How does a protein grip a surface that is both oily and polar? The site considered here, on a bacterial YdhG-like domain-containing protein, mixes tryptophan and phenylalanine rings with amides and positively charged side chains. A binder has to cover the rings without leaving the polar groups short of partners.

The target sequence: MPRPTTIAEYLQAAPREGQPHLRRLYALLKRVAPNAQEAIKWGNPFFVEPRFVFAFSAHKAHVNFVPSAASLAAFGEELKSYRTTQNMLQLPYDQPLPEDLIRRIAEHCVQTVSEREDAGFW

The starting binder, a 117-residue nanobody: EVQLVESGGGLVQPGGSLRLSCVGSGRTLGGFQLGWYRQAPGQEPEFLARINFFDETDYADSVKGRFTISRDLAKSTVYLQMDYLKPEDTAVYYCNALDFLDELDAWGQGTQVTVSS

Backbone model:
Amino acid sequence: MPRPTTIAEYLQAAPREGQPHLRRLYALLKRVAPNAQEAIKWGNPFFVEPRFVFAFSAHKAHVNFVPSAASLAAFGEELKSYRTTQNMLQLPYDQPLPEDLIRRIAEHCVQTVSEREDAGFW
Amino acid sequence: EVQLVESGGGLVQPGGSLRLSCVGSGRTLGGFQLGWYRQAPGQEPEFLARINFFDETDYADSVKGRFTISRDLAKSTVYLQMDYLKPEDTAVYYCNALDFLDELDAWGQGTQVTVSS
């Protein structure tokens, strides 16, 4: 199988059970960051403008949404009912996608990136 | 500007275990690909393990099954758990943090691991 080089190809190759969640997540993130460049890094989708904004990775039973660590921490109270790792929000395919929460976290990522004065990617 | 400091090295008998730590400061470690390397006297540096932005891991064949990389972003620390140590594992061990765009390539000062009977 050729490795995906675009997010569209990535979504098409993703586990069938997850494709509705992944397509909805992608549409949501693209709406939040319409001018961000899309890339595949470490085999997974990234949004970059010009620095890291957010990313996601598809797994068999869930998608990991990866905002900045600062943005994830800022929503800690609202994330108590979700499974998180140190830098990722885990979104099971068998549960509704929390679109309003994801949108607000993603907007926080975009705003914090746009306010930076340094040239660092992260 | 990220600074890395390794610790946890020392003298251990063959078959023993050590856990190395690498503490980062200056920037969060979550955005980096983190890795461990080692160099024995007179040898080229050897890649051992890495953990990427998505917690995906990769290991050199020489240590697969014996070494485990992990990270704790709240503590700004990456770990190398080394089990079933052999005399051939004797080396200075270095941690590495690589920027997503390869603009930063930071290394620690190293920590000595000696496996000797």

Every structure and outcome here comes from prediction, and no affinity has been measured. Numbering runs sequentially along each chain, without an antibody scheme. Mutations are always in the binder, and each candidate is built on the current lead, the best design so far. At first that is the starting nanobody, which cannot be reliably placed on the target.

What does L104I do in CDR3? The predicted effect is positive, and this candidate becomes the current lead. The nanobody now has a defined binding position, yet I104 makes no consistent contact with the target. Isoleucine branches closer to the backbone than leucine, so it may act by shaping the loop.

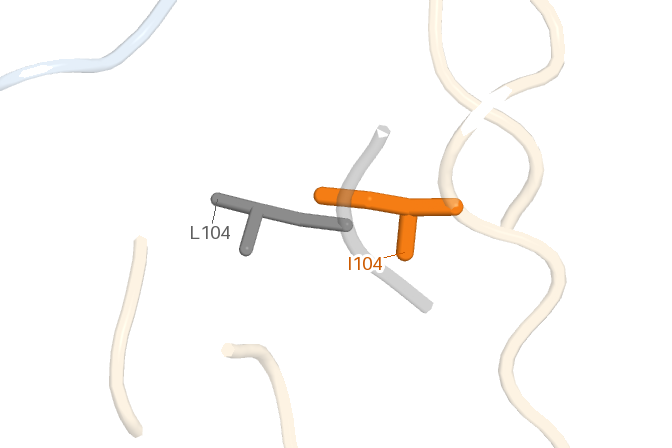
The L104I site, with no target residue near enough to draw; close-ups show old side chains in gray, new ones in orange and target residues in blue. The close-ups each come from a single predicted structure, whose polar contacts are dashed; the description keeps to bonds found in a majority of the models.

How do G31A, F53W and F100N fare together? They are predicted to impair binding severely, leaving no reliable placement. In the lead, G31 in CDR1 hydrogen-bonds through its backbone to target W122, while F53 in CDR2 and F100 in CDR3 both lie against target W42, F46 and W122. Enlarging one ring and replacing the other with an amide may spoil that fit.

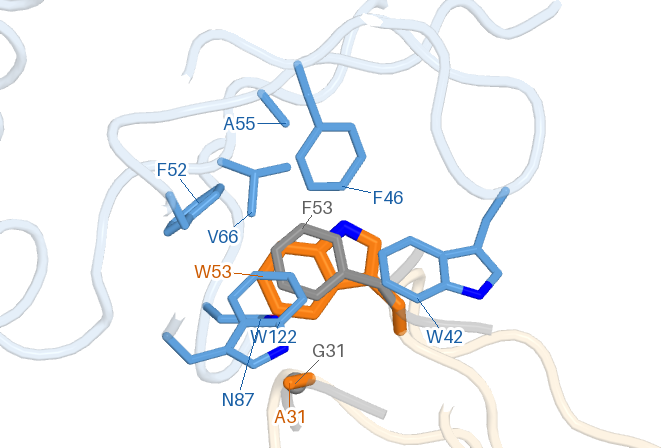
F53W and G31A, with target W42, F46, F52 and W122.

What about F54Y, L101G and D102P? This candidate scores far below the lead and has no dependable docking position. Binder F54 had nestled among target N44, F46, A55, F56, S57 and V66, L101 had touched target F121, and D102 had formed a salt bridge with target K41. The added hydroxyl, lost charge or altered CDR3 backbone could each be responsible.

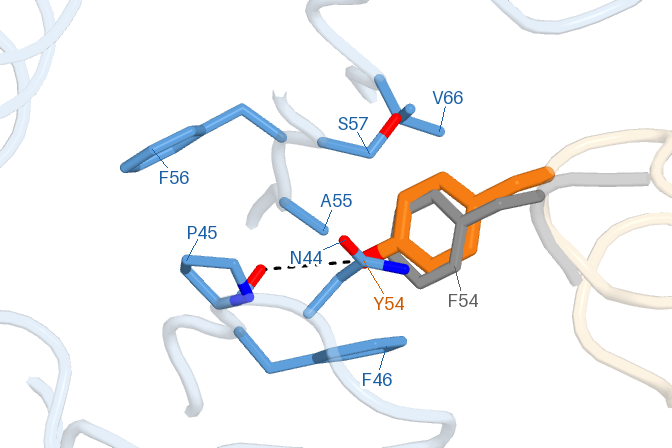
F54Y, with target N44, F46, F56 and V66.

What happens with N52S and F100Y? The modelled interaction gets weaker. In CDR2, the shorter serine loses the asparagine's contact with target W42. Y100 keeps much of the aromatic packing but gives up target F121 and a backbone hydrogen bond to target K41. A new contact between binder R27 and target A119 apparently cannot compensate.

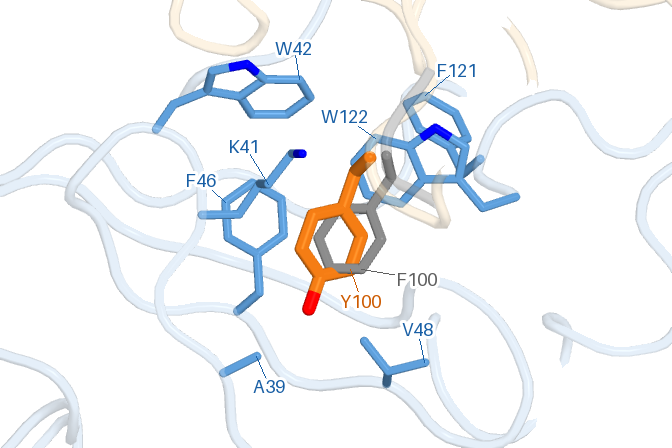
F100Y, with target K41, W42, F46 and F121.

How does CDR3 respond to L98S and D99N? The pair is computed to be strongly unfavorable, and the docking becomes uncertain. Both original residues only graze target W42, so direct contacts do not explain a loss this large.

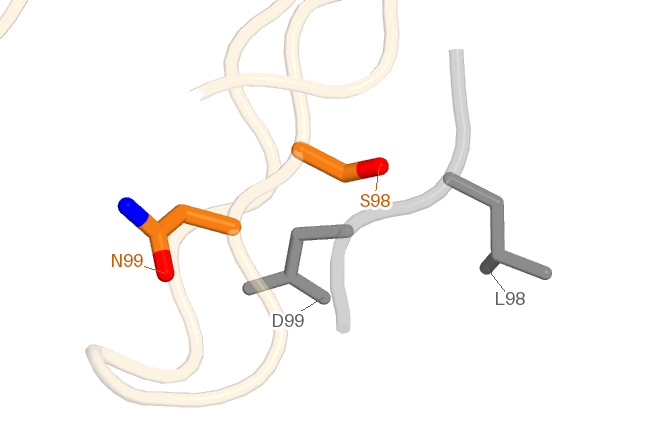
D99N and L98S, with no target residue close enough to show.

What comes of G30S with L98Q? They are predicted to improve binding, and both join the current lead. Position 30 in CDR1 has no persistent target contact before or after, and Q98 brushes target W42 just as leucine did. The contacts offer no explanation, and neither mutation can be credited alone.

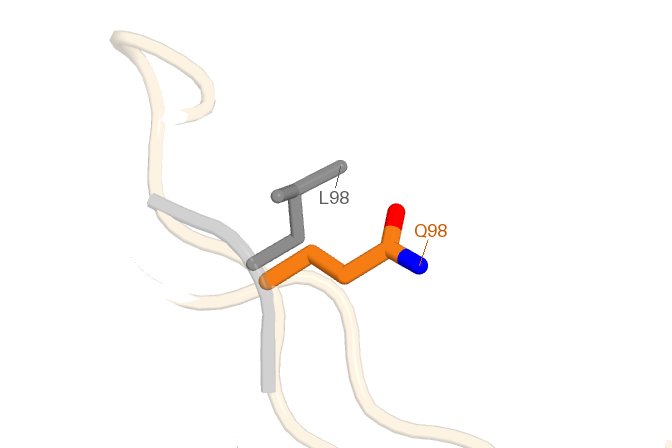
L98Q, with no target residue within drawing range.

Where do F53T, F100Y and D102G take the design? The predicted effect is strongly negative, with no trustworthy binding position. Together they remove a ring from the target's aromatic patch, add a hydroxyl to another, and delete the carboxylate paired with target K41.

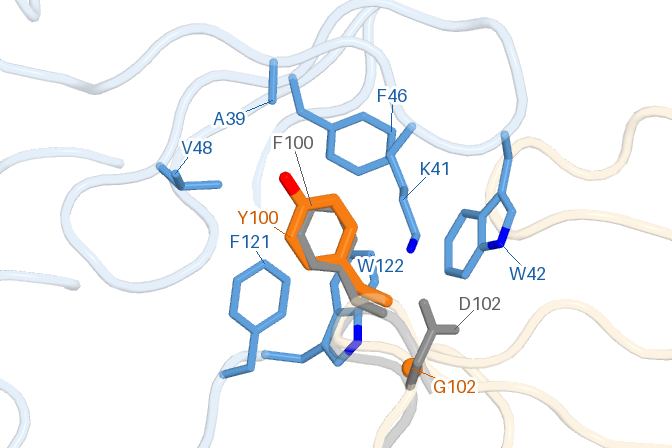
F100Y and D102G, with target K41, W42, F46 and W122.

What does F100Y do by itself? It scores below the lead. Tyrosine keeps its contacts with target K41 and W42 but loses F46, F121 and W122, and binder G31 loses its hydrogen bond to W122. Binder R27 and T28 pick up target G120 and F121, respectively. In these surroundings, the hydroxyl seems to shift the ring off part of the patch.

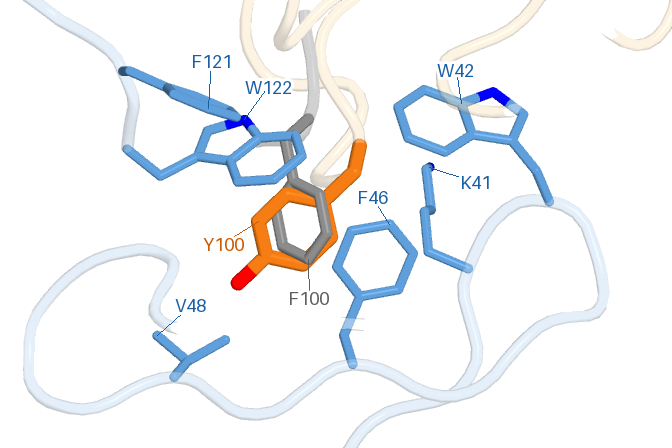
F100Y, with target K41, W42, F46, F121 and W122.

How about R27H, F54Q and D55R? The modelled interaction gets much weaker, and no clear docking emerges. Binder R27 had no stable contact, but F54 was surrounded by target residues and D55 rested against target M88. Trading a well-packed ring for an amide is a plausible cause, as is the charge reversal next door.

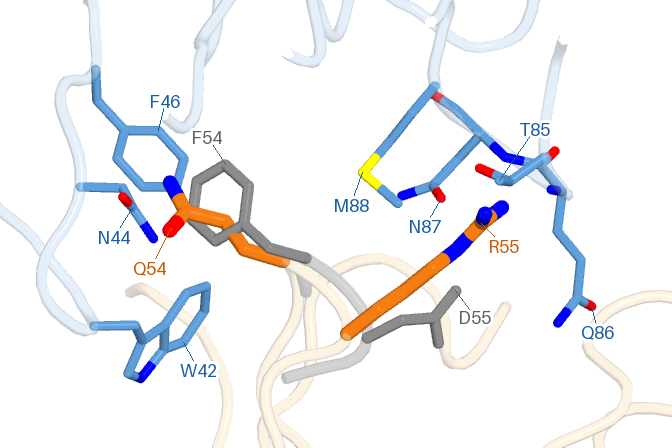
F54Q and D55R laid onto the earlier design's pose, with target N44, F46, N87 and M88.

And F53T on its own? It is predicted to impair binding greatly, and the nanobody can no longer be placed with confidence. F53 had touched target W42, F46, F52, V66 and W122, with its backbone hydrogen-bonded to target N87. Threonine is probably too small to fill that space unaided.

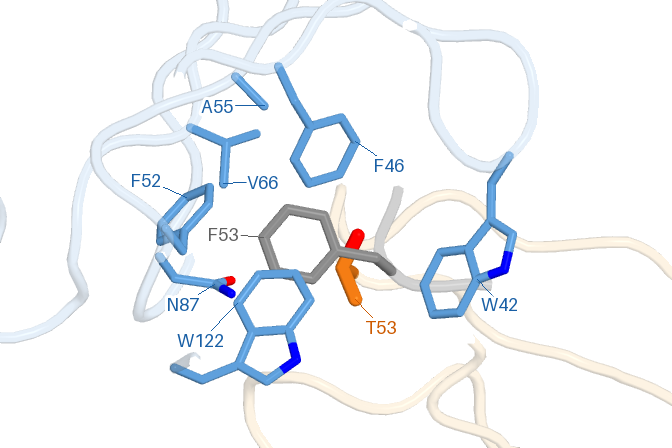
F53T, with target W42, F46, F52, V66 and W122.

What if G31L, F53T and F100Y come together? This candidate scores far above the current lead and replaces it. L31 gives up glycine's hydrogen bond to target W122 and settles against target F52. T53 retains target W42 and the backbone bond to N87. Y100 leaves target K41, F121 and W122 to lie against W42, F46, V48 and F52, and hydrogen-bonds to the F52 backbone. In the binder's framework, D72 gains a hydrogen bond to target Q86 as R71 loses one.

F53T and F100Y each lost ground alone, so the mutations appear to cooperate: shrinking position 53 may make room for leucine and tyrosine around target F52. G31L is never tested alone, so the credit belongs to the trio.

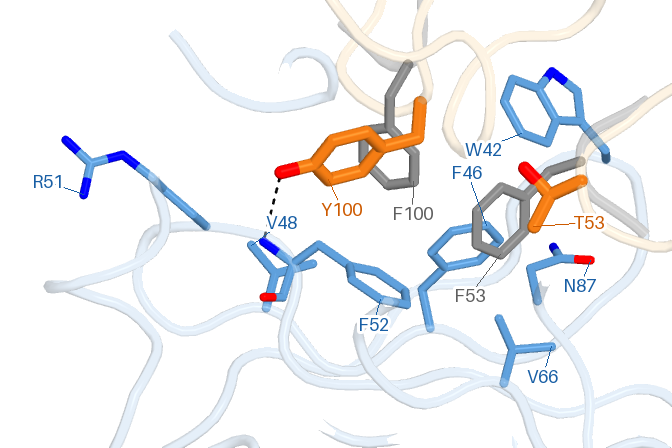
F100Y and F53T, with target W42, F46, V48 and F52.

What follows from T28S, L31M and D55W? They are computed to be highly unfavorable. S28 skims target F121 and W122 instead of G120, M31 adds target F46, and W55 adds a hydrogen bond to target N87. Elsewhere, however, binder F54 loses target M88, R71 loses its bond to target N87, and D102 loses its salt bridge. The local gains seem to cost the wider fit.

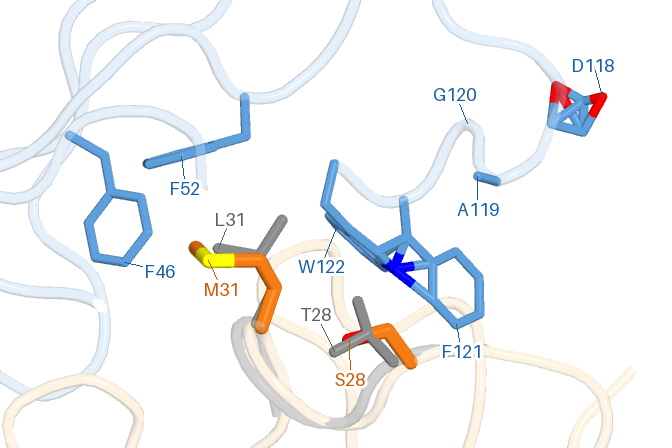
L31M and T28S, with target F46, F52, F121 and W122.

How do T28I and L31F compare? Their predicted effect is sharply negative. F31 meets target F52 as leucine did, and I28 grazes target F121 instead of G120. Binder Y100 regains a backbone bond to target K41, while F54 loses target M88. The extra bulk may nudge the binder out of position, though these modest changes do not fully explain the drop.

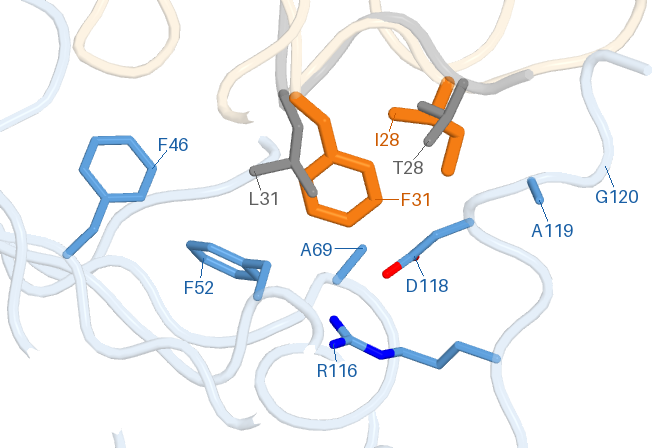
L31F and T28I, with target F46, F52, A119 and G120.

What is the effect of G26R, D99E and I104L? The candidate scores far below the lead, with its placement unresolved. Binder G26 and D99 had only fleeting contact with target A119 and W42, respectively, and I104 had nothing steady. I104L undoes an earlier gain and may disturb the loop, but its share cannot be separated out.

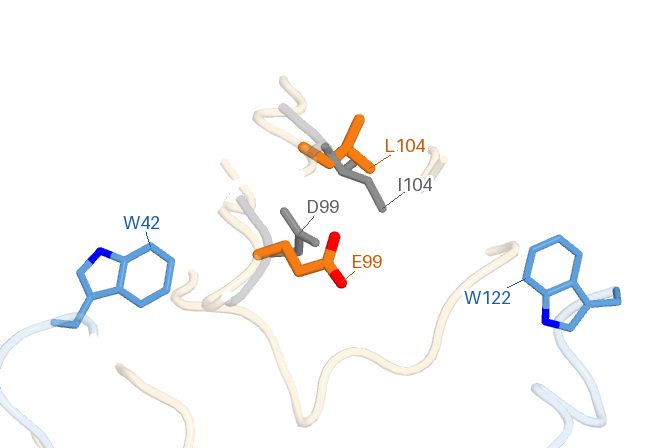
D99E and I104L, with target W42 and W122.

What about Q33L, D99S and Y100R? They are predicted to impair binding heavily, and no convincing complex forms. Q33 in CDR1 had leaned on target W42, which D99 also brushed. Arginine is likely a poor substitute for Y100, putting a flexible, charged chain against a hydrophobic patch near target K41 and R51.

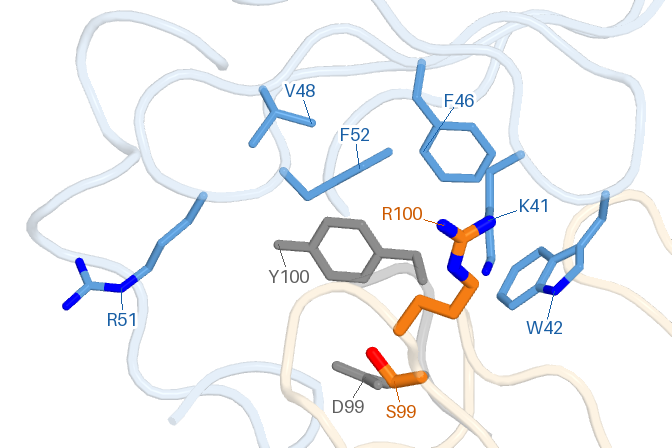
Y100R and D99S laid onto the earlier design's pose, with target K41, W42, F46, R51 and F52.

How do S30L and Q33V fare? The modelled interaction gets weaker. L30 makes fuller contact with target N87 than serine did, and V33 still meets target W42. Binder Y100 gains a backbone bond to target K41, but D102 loses its salt bridge to that lysine, which may be a poor exchange.

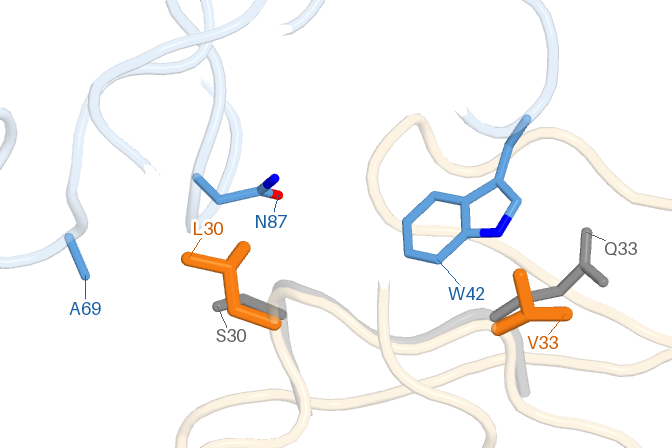
S30L and Q33V, with target W42, A69 and N87.

The best design overall carries G30S, G31L, F53T, L98Q, F100Y and L104I. It scores far above the starting nanobody, and its interface is predicted with confidence.

Its sequence: EVQLVESGGGLVQPGGSLRLSCVGSGRTLSLFQLGWYRQAPGQEPEFLARINTFDETDYADSVKGRFTISRDLAKSTVYLQMDYLKPEDTAVYYCNAQDYLDEIDAWGQGTQVTVSS

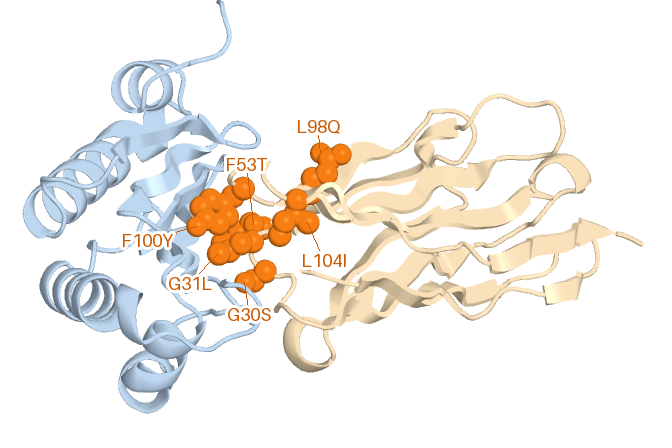
The whole final complex, with the target in pale blue, the binder in pale orange and side chains that differ from the start as orange spheres.

So what does this target want? The predictions favor a hydrophobic center built from all three CDRs. Binder F54 sits among target F46, F56, V66 and M88. Leucine at 31, a small threonine at 53 and tyrosine at 100 work as a set over target W42, F46 and F52, with the tyrosine also bonding to the target's backbone. Binder Q33 and N52 help cover target W42, and R27 rests on target W122.

Around that center, the predictions favor polar partners: an acidic D102 for target K41, E56 for target N44, and framework R71, D72 and L73 hydrogen-bonding to target Q86 and N87. They also prefer isoleucine at 104, despite its lack of steady contact.

They disfavor introducing T53 or Y100 alone. Candidates that replaced F54, removed the ring at 100, lost the salt bridge or swapped L31 for methionine or phenylalanine also scored lower, though each carried other changes too. Here an added contact seems worth having only if the rest of the interface survives it.